# Shaping a nanobody against a GSKIP domain-containing protein

The target is a GSKIP domain-containing protein from Symbiodiniaceae.

Target sequence: MLEPRPLAEDLYHYKEHYQDMFHELEIIRAVPGEPTAHFRLVSRLPSRRTVEVLLSESAFHVQKDSQEESTLRDAKFESFEQLLSSLDGAEVFGTRLCDLVSQRLREDAGDAKSEADDADL

Starting nanobody: EVQLVESGGGLVQPGGSLRLSCAASGRIFSPYLMGWYRQAPGKGRELVAGIYISVGATGYADSVKGRFTISRDNAKNTLYLQMNSLRPEDTAVYYCAFVQMRSLLALGGLTAYWGQGTLVTVSS

Here is the predicted structure of the unmutated complex.
């Protein structure tokens, strides 16, 4: 028997832990046990594009897009990462993700940039 | 529990090219990020390029964009870095990294595996 996906928990997770990947994630509706959740996502500068997304067990379904000639309106994605990659472009998304991971790895290791980096020898 | 073996470093003249390889083995599960980091003498380790496997999205440091290309052979779990138009400031030990990504919730719990490094020297 399949368990319902915890959509509300997933959405709060994206908002809390992926915040470097967007300007704003506004939860419109996320009720535990409901089959869908709704959120609004605002991309970072310079575009600050806004999409409204219906989240279900099967898809991230773009309902609205602030871009007038949208290729994303009514599009469906299987993961949040696919949505972000499509919204920002794969190169911008990839760079941001790699930078986030690198920052976290440095923080965990107690970033050891040497004093030599400050000396012009 | 992931082992990484780098190869392909060496001495090359400015403007030259090198191709680095990193073979990954062990317990490998999607999603993960693989990437190349480098460390010049007396400096900290910095990101060069990475690839997030579940989407295939790539990222590059600004200093290497347009010159370096990261790619992966899915069948062999092998990561490549094609380095073109090399400059003296690219001189560094290059490290392959494997980062298990399913633990983003607690980034303090990230598991990263590193290779031993391969030296790239760009000098005339």
């Amino acid at each position: 028997m399949l368990e319902p996906r915890p959509l509300a928990e997933d959405l709060y997770h994206y908002k809390e832990h992926y915040q470097d990947m967007f300007h704003e994630l506004e939860i419109i509706r996320a009720v535990p046990g409901e089959p869908t959740a709704h959120f609004r996502l605002v991309s970072r500068l310079p575009s600050r594009r806004t999409v409204e997304v219906l989240l279900s067990e099967s898809a991230f379904h773009v309902q609205k897009d602030s871009q007038e000639e949208s290729t994303l309106r009514d599009a469906k994605f299987e993961s949040f990462e696919q949505l972000l990659s499509s919204l920002d472009g794969a190169e911008v998304f990839g760079t941001r993700l790699c930078d986030l991971v690198s920052q976290r790895l440095r923080e965990d290791a107690g970033d050891a940039k040497s004093e030599a980096d400050d000396a012009d020898l | 529990e992931v082992q990484l073996v780098e190869s392909g470093g060496g001495l090359v003249q400015p403007g030259g090219s090198l191709r680095l390889s990193c073979a990954a083995s062990g317990r490998i599960f999607s999603p993960y990020l693989m990437g190349w980091y480098r460390q010049a003498p007396g400096k900290g380790r910095e990101l060069v390029a990475g690839i997030y496997i579940s989407v295939g999205a790539t990222g590059y440091a600004d200093s290497v964009k347009g010159r370096f290309t990261i790619s992966r052979d899915n069948a062999k779990n092998t990561l490549y870095l094609q380095m073109n138009s090399l400059r003296p400031e690219d001189t560094a030990v290059y490290y392959c990294a494997f980062v298990q990504m399913r633990s983003l919730l607690a980034l303090g719990g990230l598991t990263a595996y590193w290779g031993q490094g391969t030296l790239v020297t760009v000098s005339s």

All structures and binding outcomes described here are predicted by computer, not measured.

## CDR3 and CDR2 along the target's helices

What does L110Y do? In the nanobody's CDR3 loop, L110 rests against target L105 (both chains are numbered sequentially, without an antibody scheme).

Prediction: The modelled interaction gets weaker, so the starting design remains the running best. Y110 keeps that contact, leans on target R104, and hydrogen-bonds to the R104 backbone and target D108. Binder M101 loses target V101, suggesting that the larger ring has a cost elsewhere.

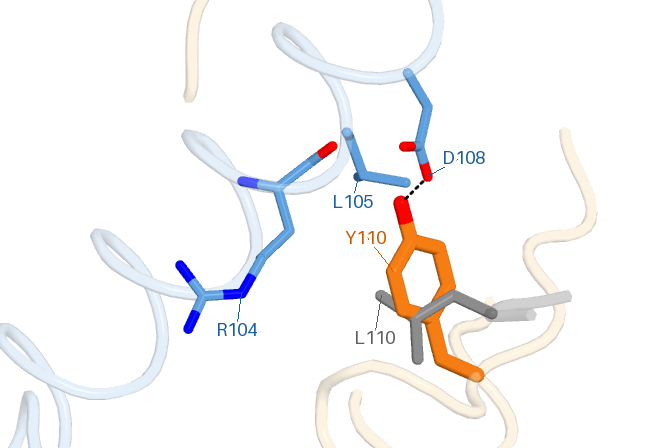
L110Y, with the old side chain in gray, the new one in orange, and target R104, L105 and D108 in blue. Only one of the repeated predictions is pictured each time, with dashes for its possible hydrogen bonds; some don't hold up in repeat predictions, and the text doesn't count them.

How does G59K/L104M fare? G59 in CDR2 grazes target G94, T95 and C98, while L104 in CDR3 lies against target Y18.

Prediction: The pair underperforms in silico. No reliable binding pose emerges. Lysine may be too large to sit so near the helix, though the trial cannot separate the mutations.

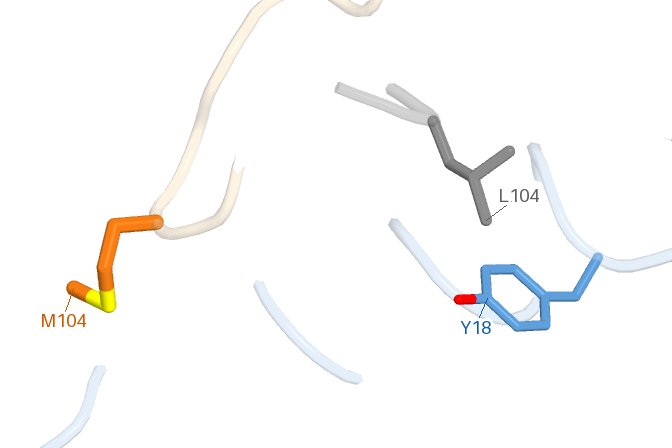
L104M near target Y18, with the variant overlaid on the earlier design's pose.

What about G59D alone? It puts an acid in place of the glycine beside target G94, T95 and C98.

Prediction: This is a far poorer predicted binder. The model cannot place it with confidence. Glycine probably allows a close approach that leaves no room for a charged side chain.

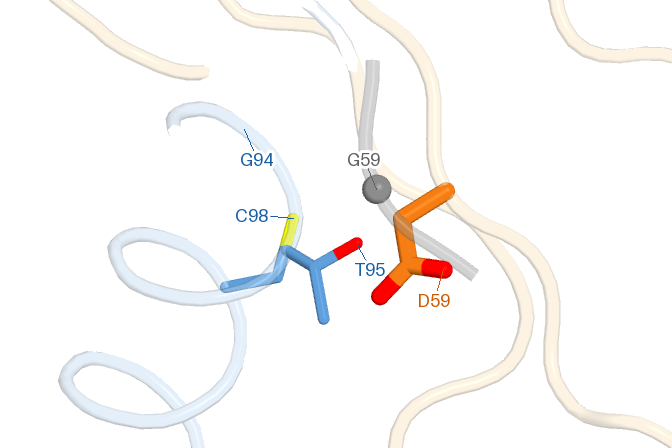
G59D beside target G94, T95 and C98.

What follows from T58Q/L105D? Binder T58 brushes target A90, E91, G94 and T95. Binder L105 contacts target H13 and makes a backbone hydrogen bond with target H17.

Prediction: The modelled interaction is about unchanged, and neither mutation is kept. Q58 stays at the margin, while D105 holds target H13 but loses the H17 bond. Binder L104 gains target E81 and binder Y52 loses target F93, so the changes may cancel.

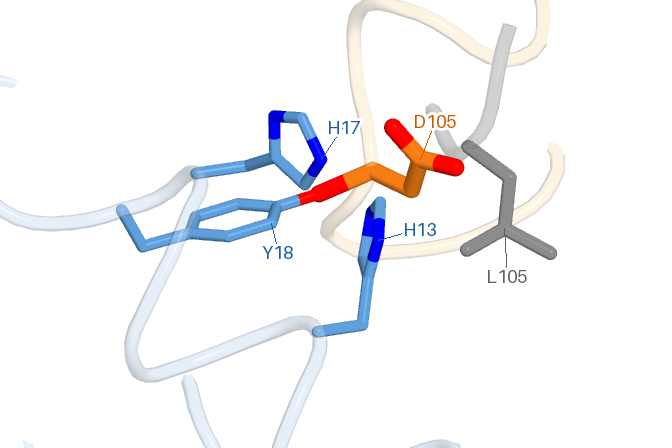
L105D with target H13, H17 and Y18.

How do the acids of G59D/L107E behave? Binder G59 lies beside target G94, T95 and C98, and binder L107 leans on target R104.

Prediction: The modelled interface deteriorates sharply. There is no trustworthy pose in which to look for a salt bridge to R104. G59D was very damaging alone and could explain this result too.

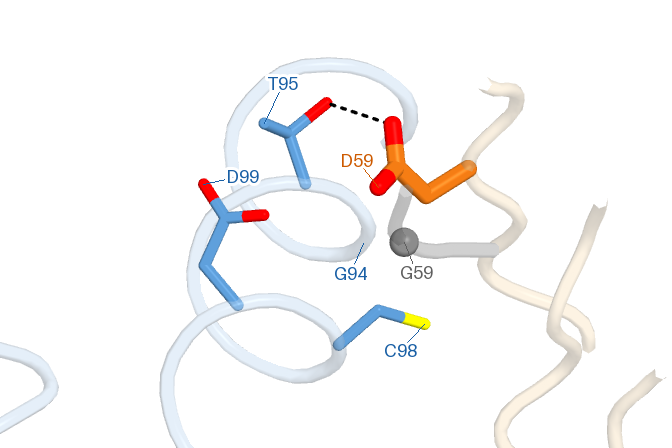
G59D with target G94, T95, C98 and D99.

What is the effect of T58L/V99L? Binder T58 only skims the helix around target G94, whereas V99 in CDR3 sits against target V101.

Prediction: The pair is predicted to diminish binding greatly. The complex has no dependable pose. Since glutamine was tolerated at 58, crowding by the longer side chain at 99 is plausible, but unproven.

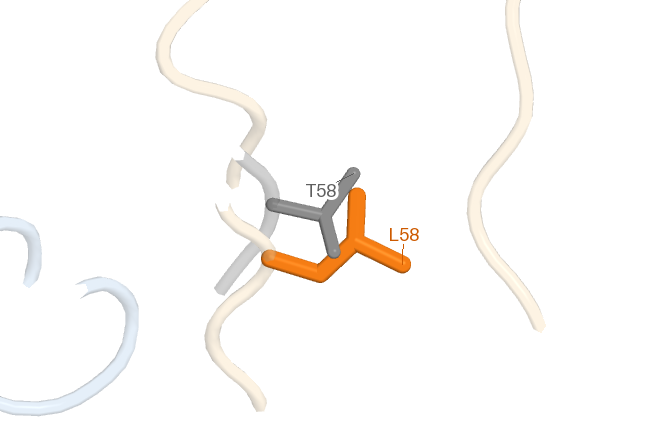
T58L, with no target residue near enough to draw.

## The rim and the middle of the interface

Does S54E matter? This CDR2 serine has no consistent partner on the target.

Prediction: The modelled interaction gets stronger, and S54E joins the running best. E54 hydrogen-bonds to target S79, in a loop. Its longer reach apparently earns more than it loses by approaching the like charge of target E81.

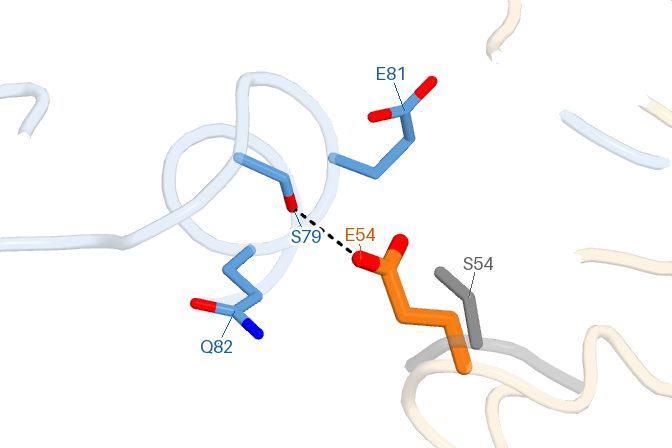
S54E with target S79, E81 and Q82.

What comes of L110I/A112I in CDR3? Binder L110 now rests on target R104, and binder A112 just reaches target L105.

Prediction: The variant underperforms badly in silico. Both isoleucines contact target L105, and I110 keeps target R104, but framework Y37 no longer nestles against target S102. The branched side chains may disturb how the neighboring framework sits.

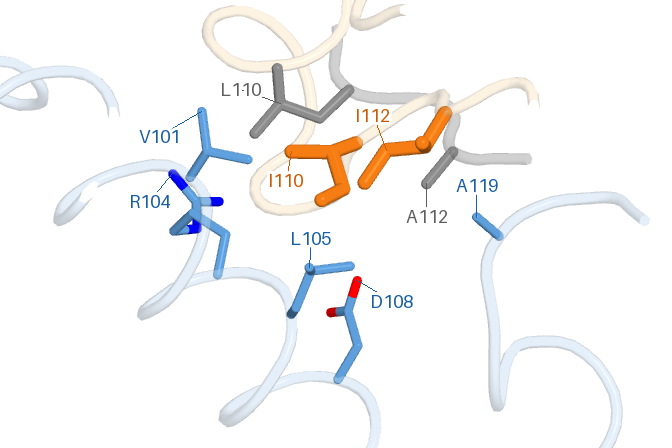
L110I/A112I with target V101, R104, L105 and D108.

And L33F/G50P? L33 in CDR1 presses on target C98, which G50 in CDR2 touches only lightly.

Prediction: The modelled interaction gets much weaker. Both new residues meet C98, and F33 adds target V101, but the nanobody shifts. Binder Y37, L47 and A57 lose their packing against target S102, C98 and F93, respectively. Extra bulk in the middle may pry the surrounding surface away.

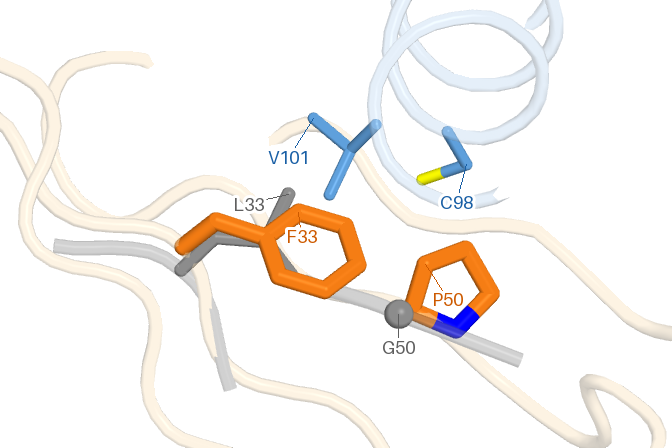
L33F/G50P with target C98 and V101.

## The target's F93 patch and N-terminal region

What happens with Y52F/L104E? Y52 in CDR2 sits among target E81, F93 and L97, and binder L104 contacts target Y18.

Prediction: The modelled interface improves, and both mutations carry forward. F52 keeps the same partners, so the hydroxyl seems dispensable, while E104 forms a salt bridge with target R5. Binder Y32 also gains a hydrogen bond to target E81 and contacts with target L97 and V101. Either mutation could be responsible.

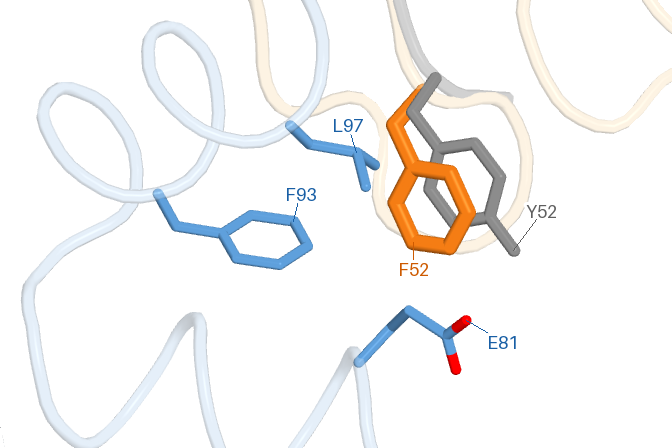
Y52F among target E81, F93 and L97.

How does L107I/G108A compare? Binder L107 now lies against target H17, Y18 and L100, and binder G108 skirts target H13 and H17.

Prediction: It performs about the same in silico, so the running best stands. I107 retains its partners and adds target R104, while A108 scarcely reaches target H13. These modest changes probably preserve the hydrophobic fit.

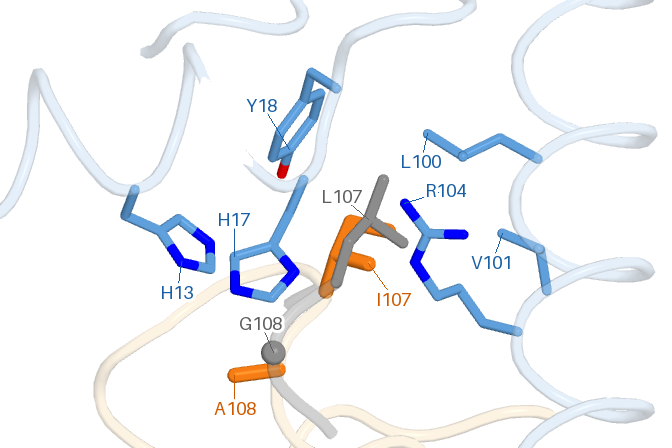
L107I/G108A with target H13, H17, Y18, L100 and R104.

What if V55F/L107G enlarges one side chain and removes another? V55 in CDR2 contacts target Q82, and binder L107 covers target H17, Y18 and L100.

Prediction: The result is a poorer predicted binder. F55 spreads across target E81, Q82, S85 and F93, but G107 retains only a faint touch on target H17. The pose moves and binder Y32 disengages. The ring's new contacts may not repay the missing leucine.

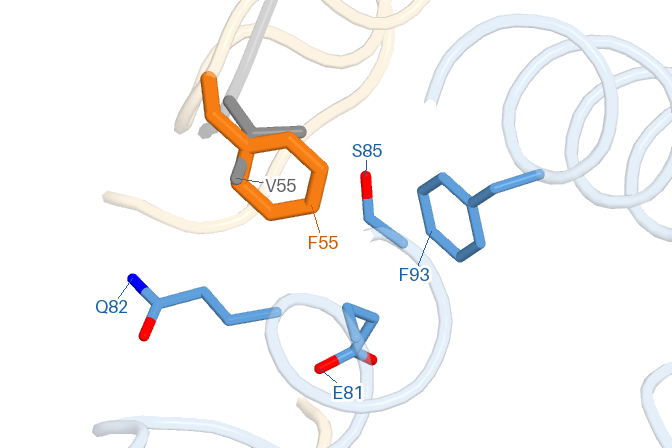
V55F with target E81, Q82, S85 and F93.

Where does V55T/L105P lead? Binder V55 touches target Q82, and binder L105 lies along target D10, H13 and Y14.

Prediction: Modelled binding holds roughly level, and the pair is not adopted. T55 contacts target E81 and Q82, while P105 hardly meets target D10 and binder Y32 lets go. A new backbone hydrogen bond from binder G108 to target H13, and binder L110's return to target R104, may compensate.

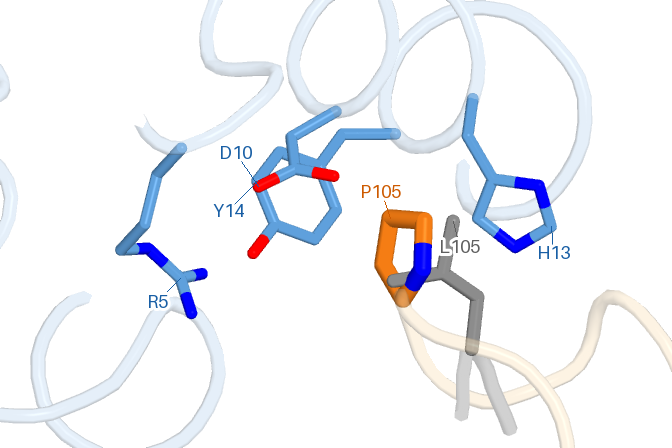
L105P with target R5, D10, H13 and Y14.

What does L33I/A57P change? Binder L33 sits against target C98 and V101, and A57 in CDR2 against target F93.

Prediction: The modelled interface deteriorates severely. No convincing pose is found, so contacts cannot explain why. Isoleucine branches nearer the backbone and proline restricts it, and either might spoil a close fit.

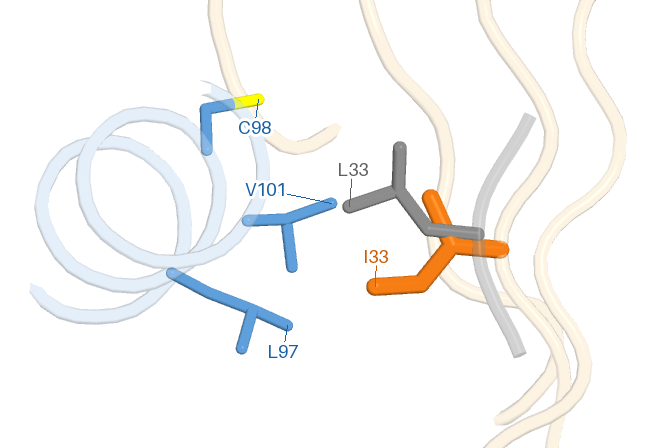
L33I with target L97, C98 and V101.

How about E104Y/L105I? Binder E104 holds the salt bridge to target R5, and binder L105 contacts target D10, H13 and Y14.

Prediction: The pair is predicted to boost binding and enters the running best. Y104 lies against target R5 and D10 and hydrogen-bonds to D10, while I105 keeps the leucine's partners. Binder A106 and L107 gain backbone hydrogen bonds to target Y18, and L107 reaches target L97, although binder Y32 loses its contacts. Together the mutations seem to seat CDR3 more snugly.

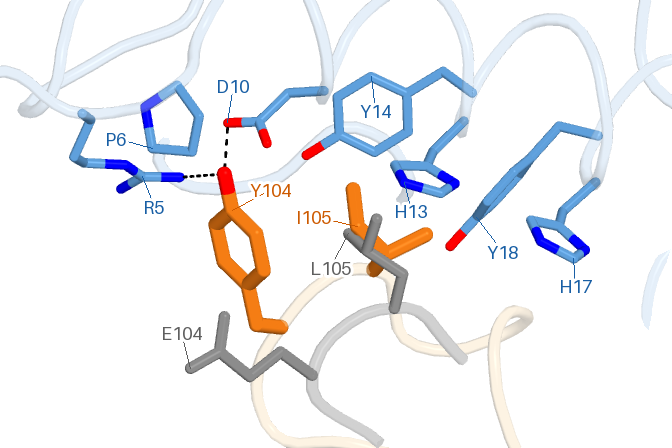
E104Y/L105I with target R5, D10, H13, Y14 and Y18.

What results from V55T/Y104L? Binder V55 now contacts target E81 and Q82, and binder Y104 engages target R5 and D10.

Prediction: The modelled interaction gets far weaker. In an altered pose, T55 meets target Q82 and S85, L104 merely brushes target R104, and the backbone bonds to target Y18 vanish. V55T was tolerated in another pairing, making the lost tyrosine the likelier cause.

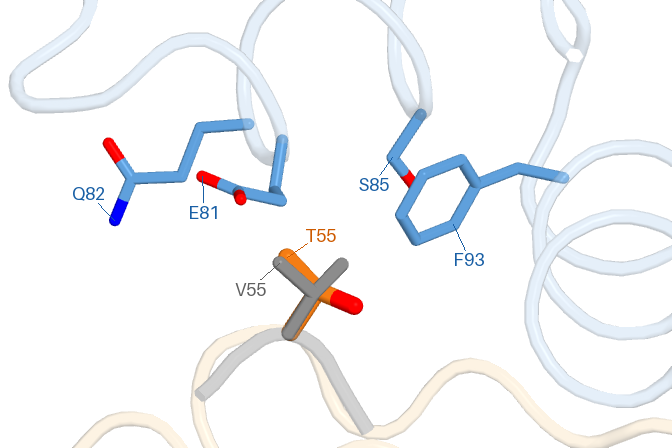
V55T with target E81, Q82, S85 and F93.

## CDR3 beside target V101 and R104

How does G108S/L110I play out? Binder G108 grazes target H17, and binder L110 rests on target V101 and R104.

Prediction: It underperforms the running best by a wide margin in silico. S108 lightly touches target H13 and R104, and I110 moves to target L105. Binder I105 loses target Y14 and the backbone bonds to target Y18 disappear, suggesting a disturbance that travels along the loop.

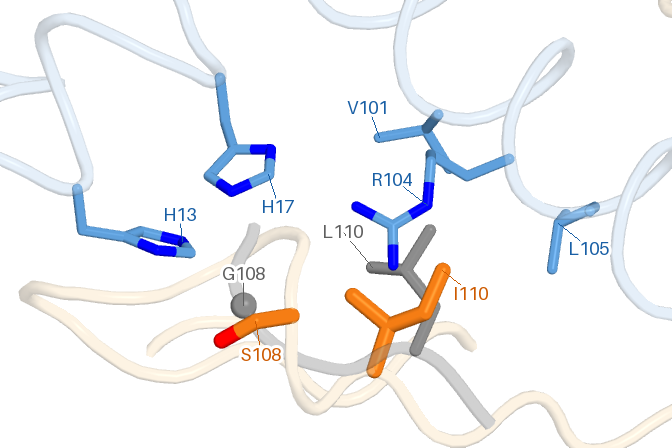
G108S/L110I with target H13, H17, V101, R104 and L105.

What about I51V/L110R? I51 in CDR2 makes glancing contact with target C98, while binder L110 sits on target V101 and R104.

Prediction: This is a much poorer predicted binder. V51 stays marginal, R110 finds no lasting partner, and the nanobody shifts. Binder Y37 loses its hydrogen bond to target S102, and binder V99 leaves target V101. Arginine probably suits neither the nonpolar V101 nor the positive R104.

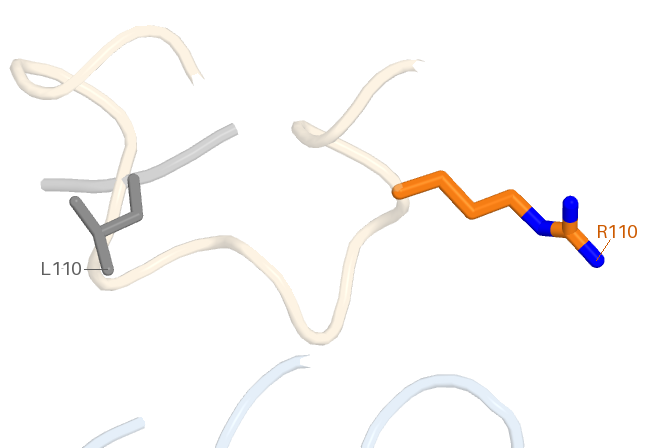
L110R, with the old binder overlaid on the new pose and no target residue near enough to draw.

## What this target wants from a binder

The best design overall carries Y52F/S54E/L104Y/L105I. It is a far better predicted binder than the start, and its interface is modelled with confidence.

Final sequence: EVQLVESGGGLVQPGGSLRLSCAASGRIFSPYLMGWYRQAPGKGRELVAGIFIEVGATGYADSVKGRFTISRDNAKNTLYLQMNSLRPEDTAVYYCAFVQMRSYIALGGLTAYWGQGTLVTVSS

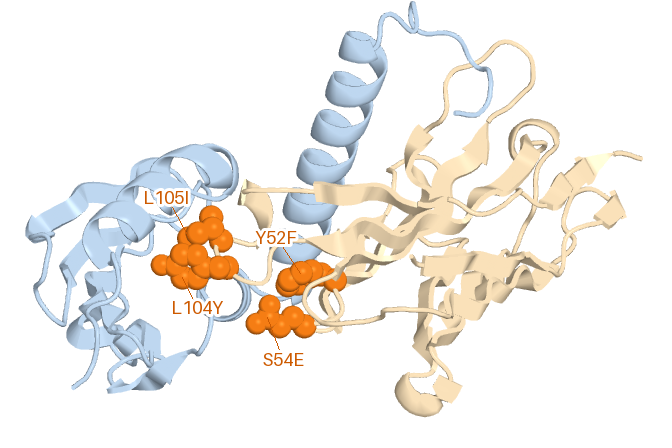
The whole complex, with the target in pale blue, the binder in pale orange and the side chains of Y52F/S54E/L104Y/L105I as orange spheres.

The predictions favor a hydrophobic center, with binder L33, L47, F52, A57 and V99 covering target F93, L97, C98 and V101, and framework Y37 hydrogen-bonding to target S102. At the edges they favor side chains that reach polar partners: glutamate at binder position 54 for target S79, and tyrosine at 104 for target R5 and D10. That tyrosine, paired with isoleucine at binder 105, accompanies a CDR3 shape whose backbone bonds to target Y18. A leucine-sized nonpolar residue appears to suit binder 107.

The models also favor keeping glycine at binder 59 and leucine at 110, since every variant replacing either fared worse. They disfavor charge at those positions, and added bulk or proline near the center, although much of that evidence comes from paired mutations. Extra contacts at one residue are best avoided when they unseat the rest of the modelled interface.